# A minibinder against a rosid alpha/beta hydrolase fold protein

The starting design is a 66-residue minibinder that sets a loop, a short helix and a sheet against an alpha/beta hydrolase fold protein from rosids. All structures and binding effects here are model predictions, and experiments might show otherwise.

Target, possibly a single domain: MSNCYLMGSSAGGNIAYQAGLRCAATVDEFDFDELKIKGLILHQPFFGGSQRTNLELRLENDRALPLKANDLMWEFALPEGVGRDHKFCNPMVMDEGDDECFNEIKRLRWKILLTGCYGDPLIDRRAEFVMMLRSKGVDVVEYFGEGFHGMELLEPSKDGPLFEQIGYFINQC

Starting binder: MRRVVPIPPADHLVGGADALATTAVVEYDDDTLTVTLFFPDGRVREYTFYREDGRKRRREREYRRR

Modelled complex:
Amino acid sequence: MSNCYLMGSSAGGNIAYQAGLRCAATVDEFDFDELKIKGLILHQPFFGGSQRTNLELRLENDRALPLKANDLMWEFALPEGVGRDHKFCNPMVMDEGDDECFNEIKRLRWKILLTGCYGDPLIDRRAEFVMMLRSKGVDVVEYFGEGFHGMELLEPSKDGPLFEQIGYFINQC
Amino acid sequence: MRRVVPIPPADHLVGGADALATTAVVEYDDDTLTVTLFFPDGRVREYTFYREDGRKRRREREYRRR
Repeated sequence: MSNCYLMGSSAGGNIAYQAGLRCAATVDEFDFDELKIKGLILHQPFFGGSQRTNLELRLENDRALPLKANDLMWEFALPEGVGRDHKFCNPMVMDEGDDECFNEIKRLRWKILLTGCYGDPLIDRRAEFVMMLRSKGVDVVEYFGEGFHGMELLEPSKDGPLFEQIGYFINQC
Repeated sequence: MRRVVPIPPADHLVGGADALATTAVVEYDDDTLTVTLFFPDGRVREYTFYREDGRKRRREREYRRR
């Protein structure tokens, strides 16, 4: 039996979450006899929303993720006429199928690892996201350290703690 | 203004292509966003997002490092 995690960083973390919900909702339609998804690993997932958070405003001129660049990324990623409160941008916006997905995640006993850095302008969105997942009964493990959005990519010598925590999570440490 | 930002930010803009890149550079000004991806095999893929007459546009270029 092979154990598998869906993992992503930044926008890839958002995508991994969305793919995870879809996989959980369709688990009976896929033949997973040889592959068993055990959870998600979401590193600094790139979530947004129309309401600004305190950290997004305070870190408006952040060197790694300034608010203007963040806004342009969403402006061009979203279809015309779609705002930042679309569910694919703002995970706090859910439809009637999302509760079913959370029930499946609980039944399958998936765990979600959420990682990031305290100096990331998006940190408040991740805190809110964790609270929402826990309110749905989802098992969430958090790991945050000092740093900025994208630190491990820009400064690879600092990626050791991240990979160590991923290792602990996979081994249920 | 041109800024090089150290984030892998563009999967939702470029469909996950940056997951295979070794480096991503983001440049922006008031209404234009450019994402440049550098790949291990020397490919460079450049995406420019802008508005023309109020309409969103996307331009792609691919080349190899010189």

The binder's N-terminal loop runs past target A64 and S10, and its first helix meets target A11, M73, W74 and A77. Its sheet covers the target helix from K68 to F76, with binder R51 and K56 reaching target E75 and E80. Each variant is compared with the template, the best design so far, and replacements are always in the binder.

## The first helix and its neighbors

We begin with P8A, H12M and T32S. P8 makes a backbone hydrogen bond to target S10, H12 rests on target W74 and A77, and T32 grazes target L72. Computed binding goes up, and this variant becomes the template. A8 loses the hydrogen bond and S32 stays peripheral, while M12 adds target A11, F46 and M73. Flexible, nonpolar methionine plausibly suits this hydrophobic pocket, though no replacement is tested alone.

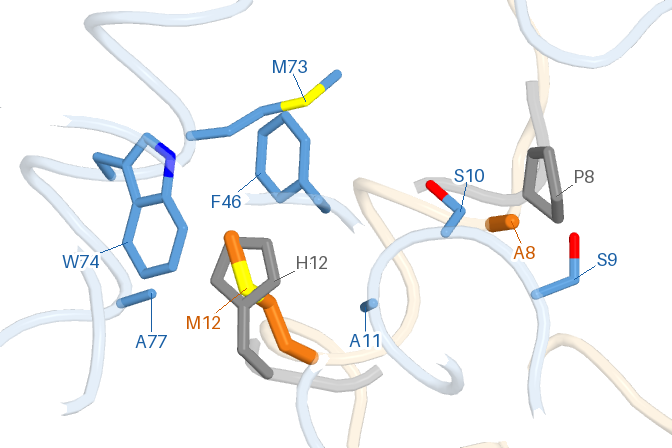
H12M and P8A near target F46, M73, W74 and A77, with old side chains gray, new ones orange and target residues blue. Each close-up shows one of several predicted models, with close polar atoms joined by dashes; only those that persist from model to model count as bonds in the text.

The next variant combines A10N, L33M and F49R. A10 brushes target M73, L33 lies against target L72 and M73, and F49 against target F76. It scores far below the template and has no reliable pose. Putting a charge where two aromatic rings met is one possible cause.

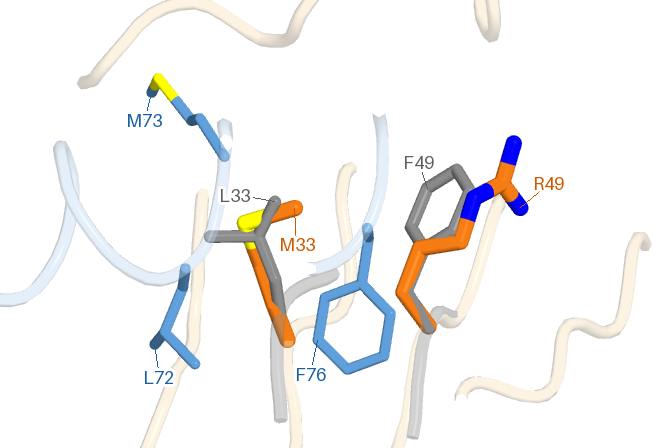
L33M and F49R, laid onto the earlier pose, beside target L72, M73 and F76.

D11V changes an aspartate that only skims target A11. The replacement is expected to reduce affinity, and the binder's placement becomes uncertain. Branched valine may be awkward here, but the contacts do not settle it.

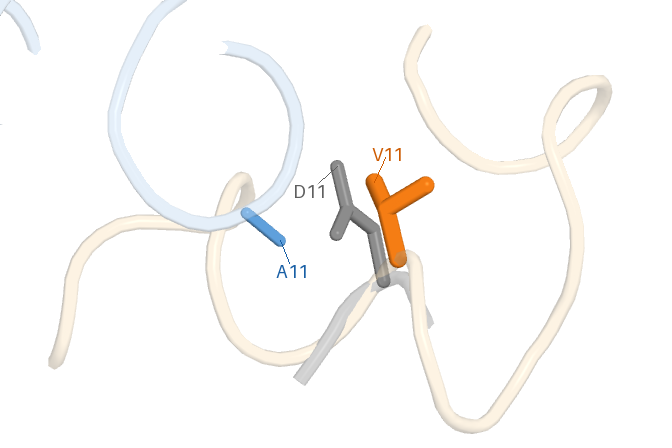
D11V beside target A11.

## The N-terminal loop and the sheet

P6E comes with L33A. P6 nestles against target A64, G150 and L154, while L33 covers target L72 and M73. Computed binding drops sharply, leaving no trustworthy pose. A charge in nonpolar surroundings and a shortened hydrophobic side chain could each contribute.

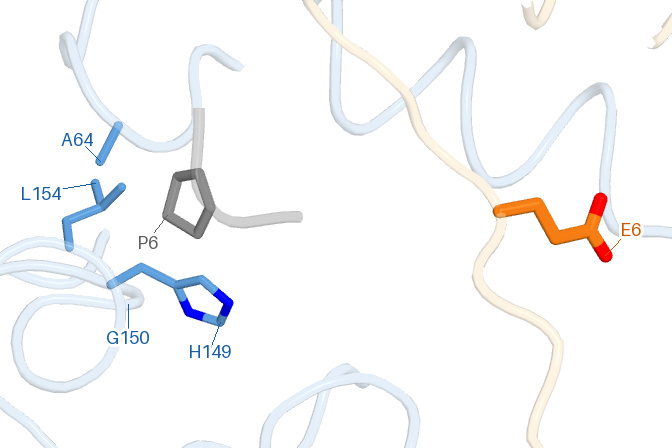
P6E, laid onto the earlier pose, near target A64, H149, G150 and L154.

Y28H replaces a tyrosine that spans target P66, K68, A69 and L72. This variant scores below the template. Histidine keeps the other contacts but loses target P66, suggesting that the smaller, more polar ring covers this surface less well.

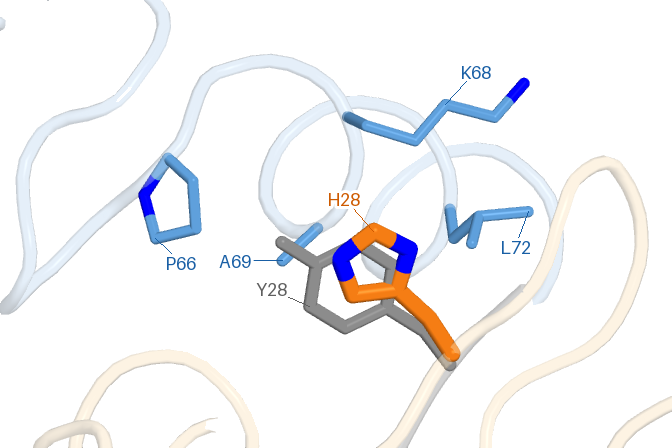
Y28H against target P66, K68, A69 and L72.

Now take P6I with A10K, altering the proline on target A64, G150 and L154 and the alanine near target M73. The pair is predicted to diminish binding greatly, and no dependable pose emerges. Isoleucine is still nonpolar, so its shape or the new lysine may be responsible.

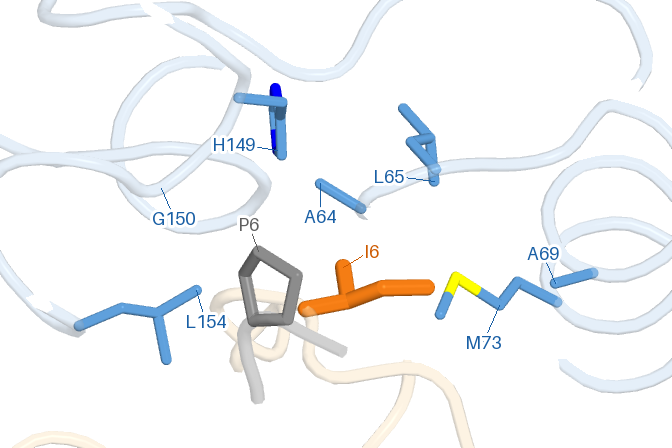
P6I near target A64, H149, G150 and L154.

Y28G and L33A trim side chains that together cover target P66, K68, A69, L72 and M73. Computed binding falls steeply. The model cannot place the binder with confidence, probably because so much nonpolar surface is gone.

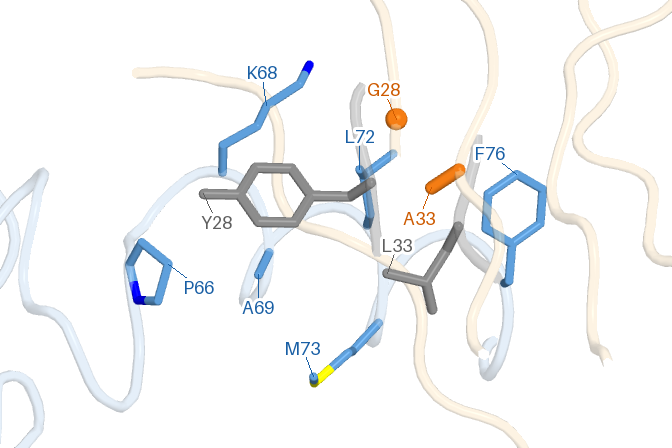
Y28G and L33A, laid onto the earlier pose, by target P66, K68, A69, L72 and M73.

Next come P9Q and D29N. P9 touches target F46, M73 and H149, and D29 lies at the fringe of target K68 and L72. Computed binding is essentially unchanged, so the template stays. Q9 retains target F46 and M73 and N29 remains marginal, which suggests some tolerance at both positions.

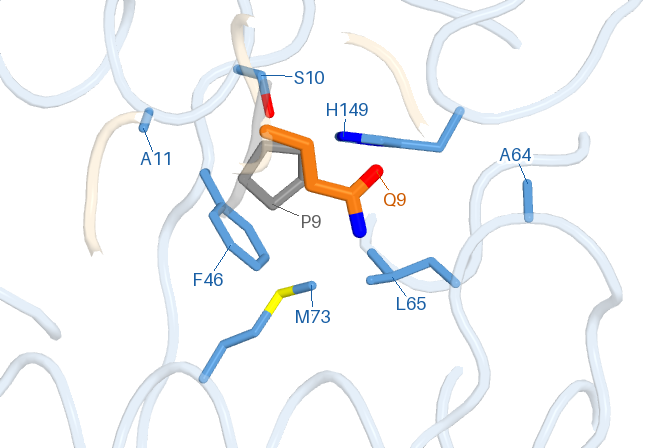
P9Q among target F46, M73 and H149.

P6T and I7N alter the proline on target A64, G150 and L154 and an isoleucine that grazes target L153. Together they are expected to enhance affinity, and both enter the template. T6 only brushes target R63, while N7 meets target L154. Binder D11 gains hydrogen bonds to target S10 and the A11 backbone, although binder P9 leaves target F46 and M73. Removing proline may let the loop resettle, but the credit cannot be divided.

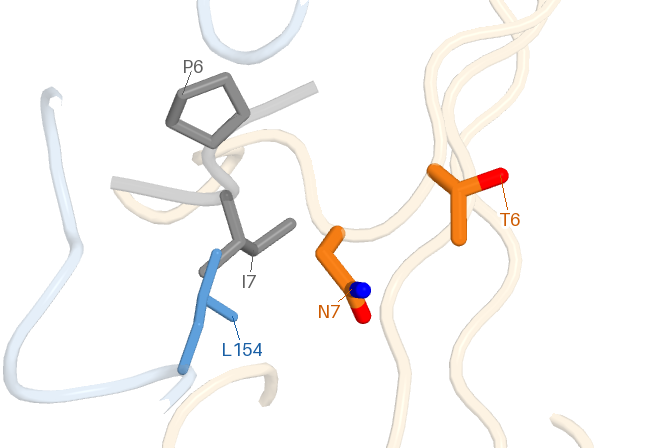
P6T and I7N near target L154, with the old binder laid onto the new pose.

## The sheet against the target helix

Consider Y28F, R51E and R57K. Y28 sits on target P66, K68, A69 and L72, R51 forms salt bridges with target E75 and E80, and R57 has no lasting contact. The variant scores far below the template, without a credible pose. Repulsion between E51 and the target glutamates is the likeliest cause, so we learn little about phenylalanine at 28.

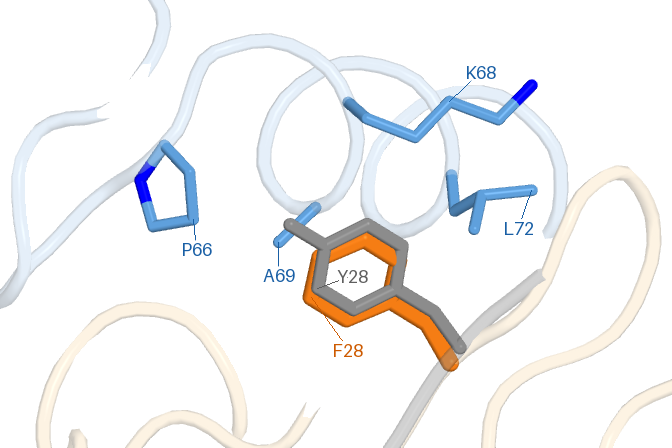
Y28F beside target P66, K68, A69 and L72.

Y28S and F49I remove that same tyrosine and the ring resting on target F76. A large reduction in affinity is predicted, and the pose is again unresolved. Smaller side chains presumably cover the target helix poorly.

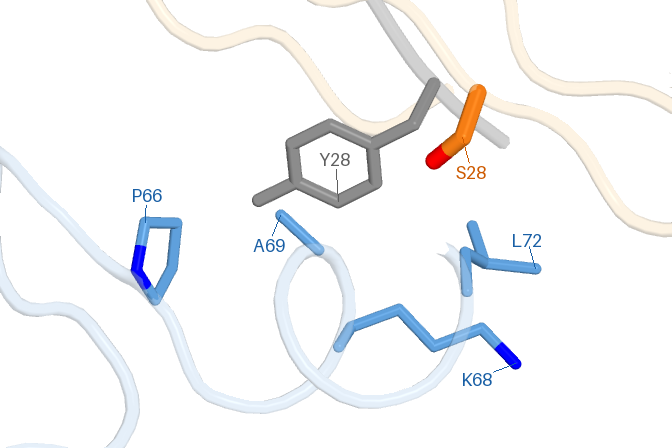
Y28S, laid onto the earlier pose, by target P66, K68, A69 and L72.

## The pocket and its rim

M12Y is joined by L33M and Y50L. M12 contacts target F46, M73, W74 and A77, L33 meets target L72, and Y50 skims target F76. Computed binding goes down. Y12 hydrogen-bonds to target N14 and reaches A11 and I15, but loses M73. M33 adds target A69 and M73, L50 stays marginal, and binder D11 loses its hydrogen bonds. The rigid ring may fit the pocket less well despite the added contacts.

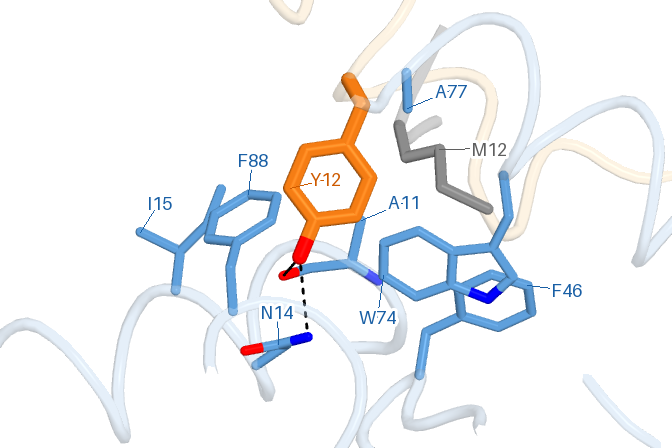
M12Y among target A11, N14, I15, F46, W74 and A77.

D11G removes a side chain that now hydrogen-bonds to target S10 and the A11 backbone. It is predicted to boost binding greatly, and the variant becomes the template. G11 makes no steady contact, and binder N7 leaves target L154. However, binder V5 gains target A69, and binder T6 settles on target A64 with a backbone-to-backbone hydrogen bond. Since valine also fared poorly at 11, we can infer that the absence of a side chain helps the loop seat. Glycine also avoids the cost of stripping water from a carboxylate.

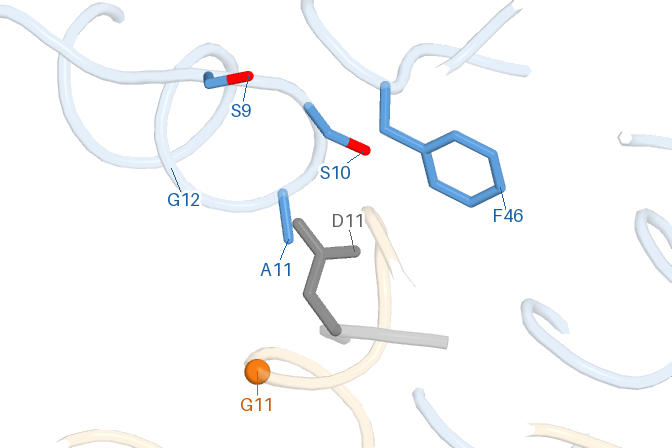
D11G near target S9, S10, A11, G12 and F46.

## Outside the interface

A21P, T23D and A24R change residues with no persistent target contact. The variant scores below the template. The new residues make no steady contact either, so the interface offers no explanation; an effect on the binder's fold is conceivable.

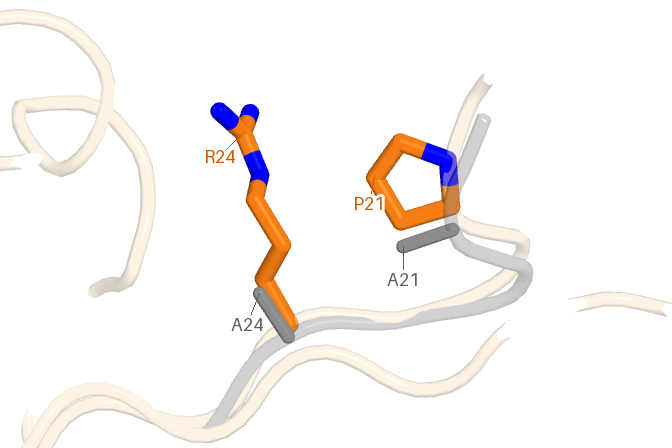
A24R and A21P, with no target residue close enough to draw.

## The loop leading into the first helix

V5L, A8P and M12V are made together. V5 touches target P66 and A69, the A8 backbone now hydrogen-bonds to target S10, and M12 occupies its pocket. Computed binding goes down by a large margin. L5 loses target A69, P8 trades the hydrogen bond for contact with target M73, and V12 no longer reaches M73. Binder T6 also leaves target A64 and L65, so the loop seems to have come unseated.

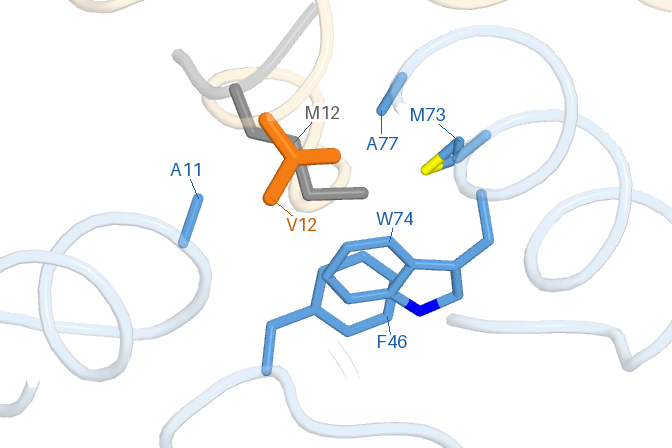
M12V among target A11, F46, M73, W74 and A77.

Another variant carries T6K, P9T and L33Y. T6 hydrogen-bonds to the backbones of target A64 and H149, P9 is back on target F46 and M73, and L33 covers target L72 and M73. The combination is expected to reduce affinity severely. The pose shifts, K6 and T9 keep only glancing contacts, and binder A8 loses its bond to target S10. Y33 adds target F76, which apparently cannot offset the loosened loop.

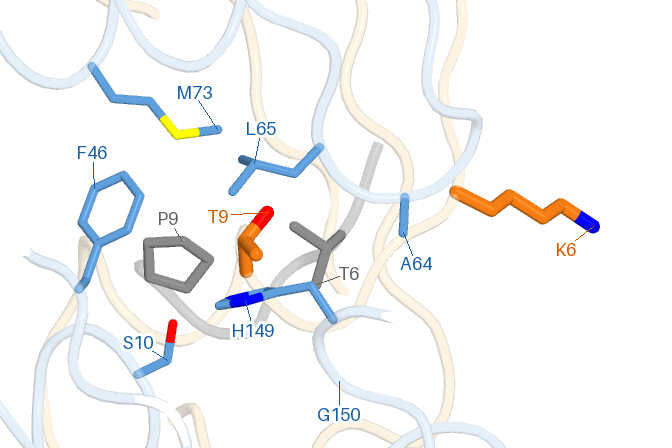
P9T and T6K near target S10, F46, A64, M73 and H149.

V5R replaces the valine on target P66 and A69. Computed binding declines. R5 makes a backbone hydrogen bond with target R63, a salt bridge with target E155, and contacts with target A64, F148 and L154. Meanwhile binder T6 loses its hydrogen bonds to target A64 and H149. The long arginine seems to win its contacts by pulling the loop out of position.

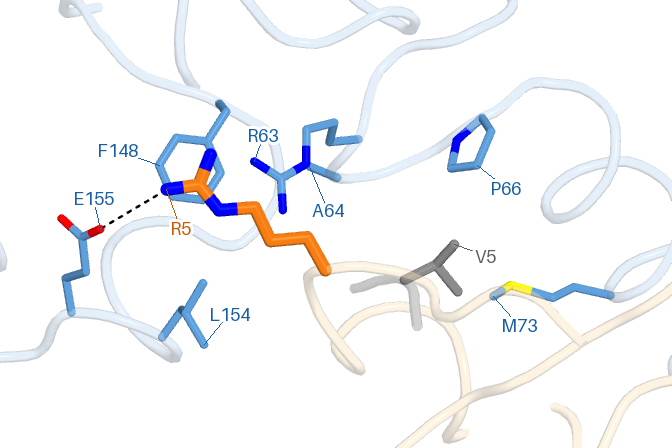
V5R near target R63, A64, F148, L154 and E155.

## What this target wants

The best design is the D11G variant, which also carries P6T, I7N, P8A, H12M and T32S. It scores far above the start, and its interface is predicted with confidence.

Final binder: MRRVVTNAPAGMLVGGADALATTAVVEYDDDSLTVTLFFPDGRVREYTFYREDGRKRRREREYRRR

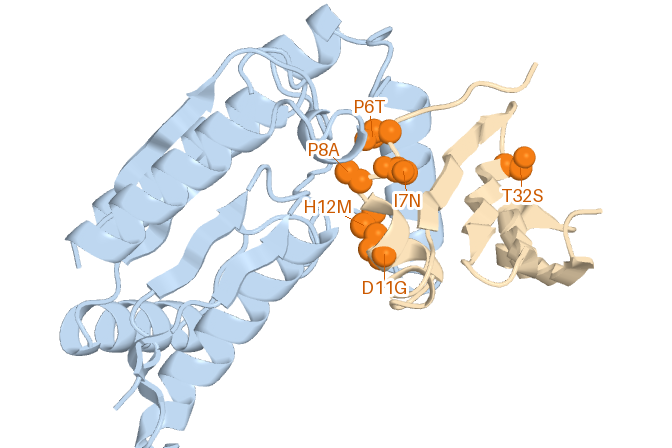
The final complex, with the target pale blue, the binder pale orange and side chains that differ from the start as orange spheres.

The predictions favor a closely seated N-terminal loop: a compact nonpolar residue at binder position 5, threonine at 6 bonding to the backbones of target A64 and H149, and glycine at 11. They favor a flexible hydrophobic side chain at 12 for the pocket of target A11, F46, M73, W74 and A77, flanked by binder P9 and L13.

On the sheet, the favored pattern is a large aromatic at 28 over target P66, K68, A69 and L72, leucine at 33 on target L72 and M73, and phenylalanine at 49 on target F76. Positive residues at 51 and 56 complement target E75 and E80. Only positions 5, 11 and 28 are tested singly, so the other preferences are less certain.

The predictions argue against aspartate or valine at 11, smaller side chains at 28, an acid at 51, and long charged residues at 5 or 6. New contacts appear to be a poor trade when they displace the loop's backbone hydrogen bonds.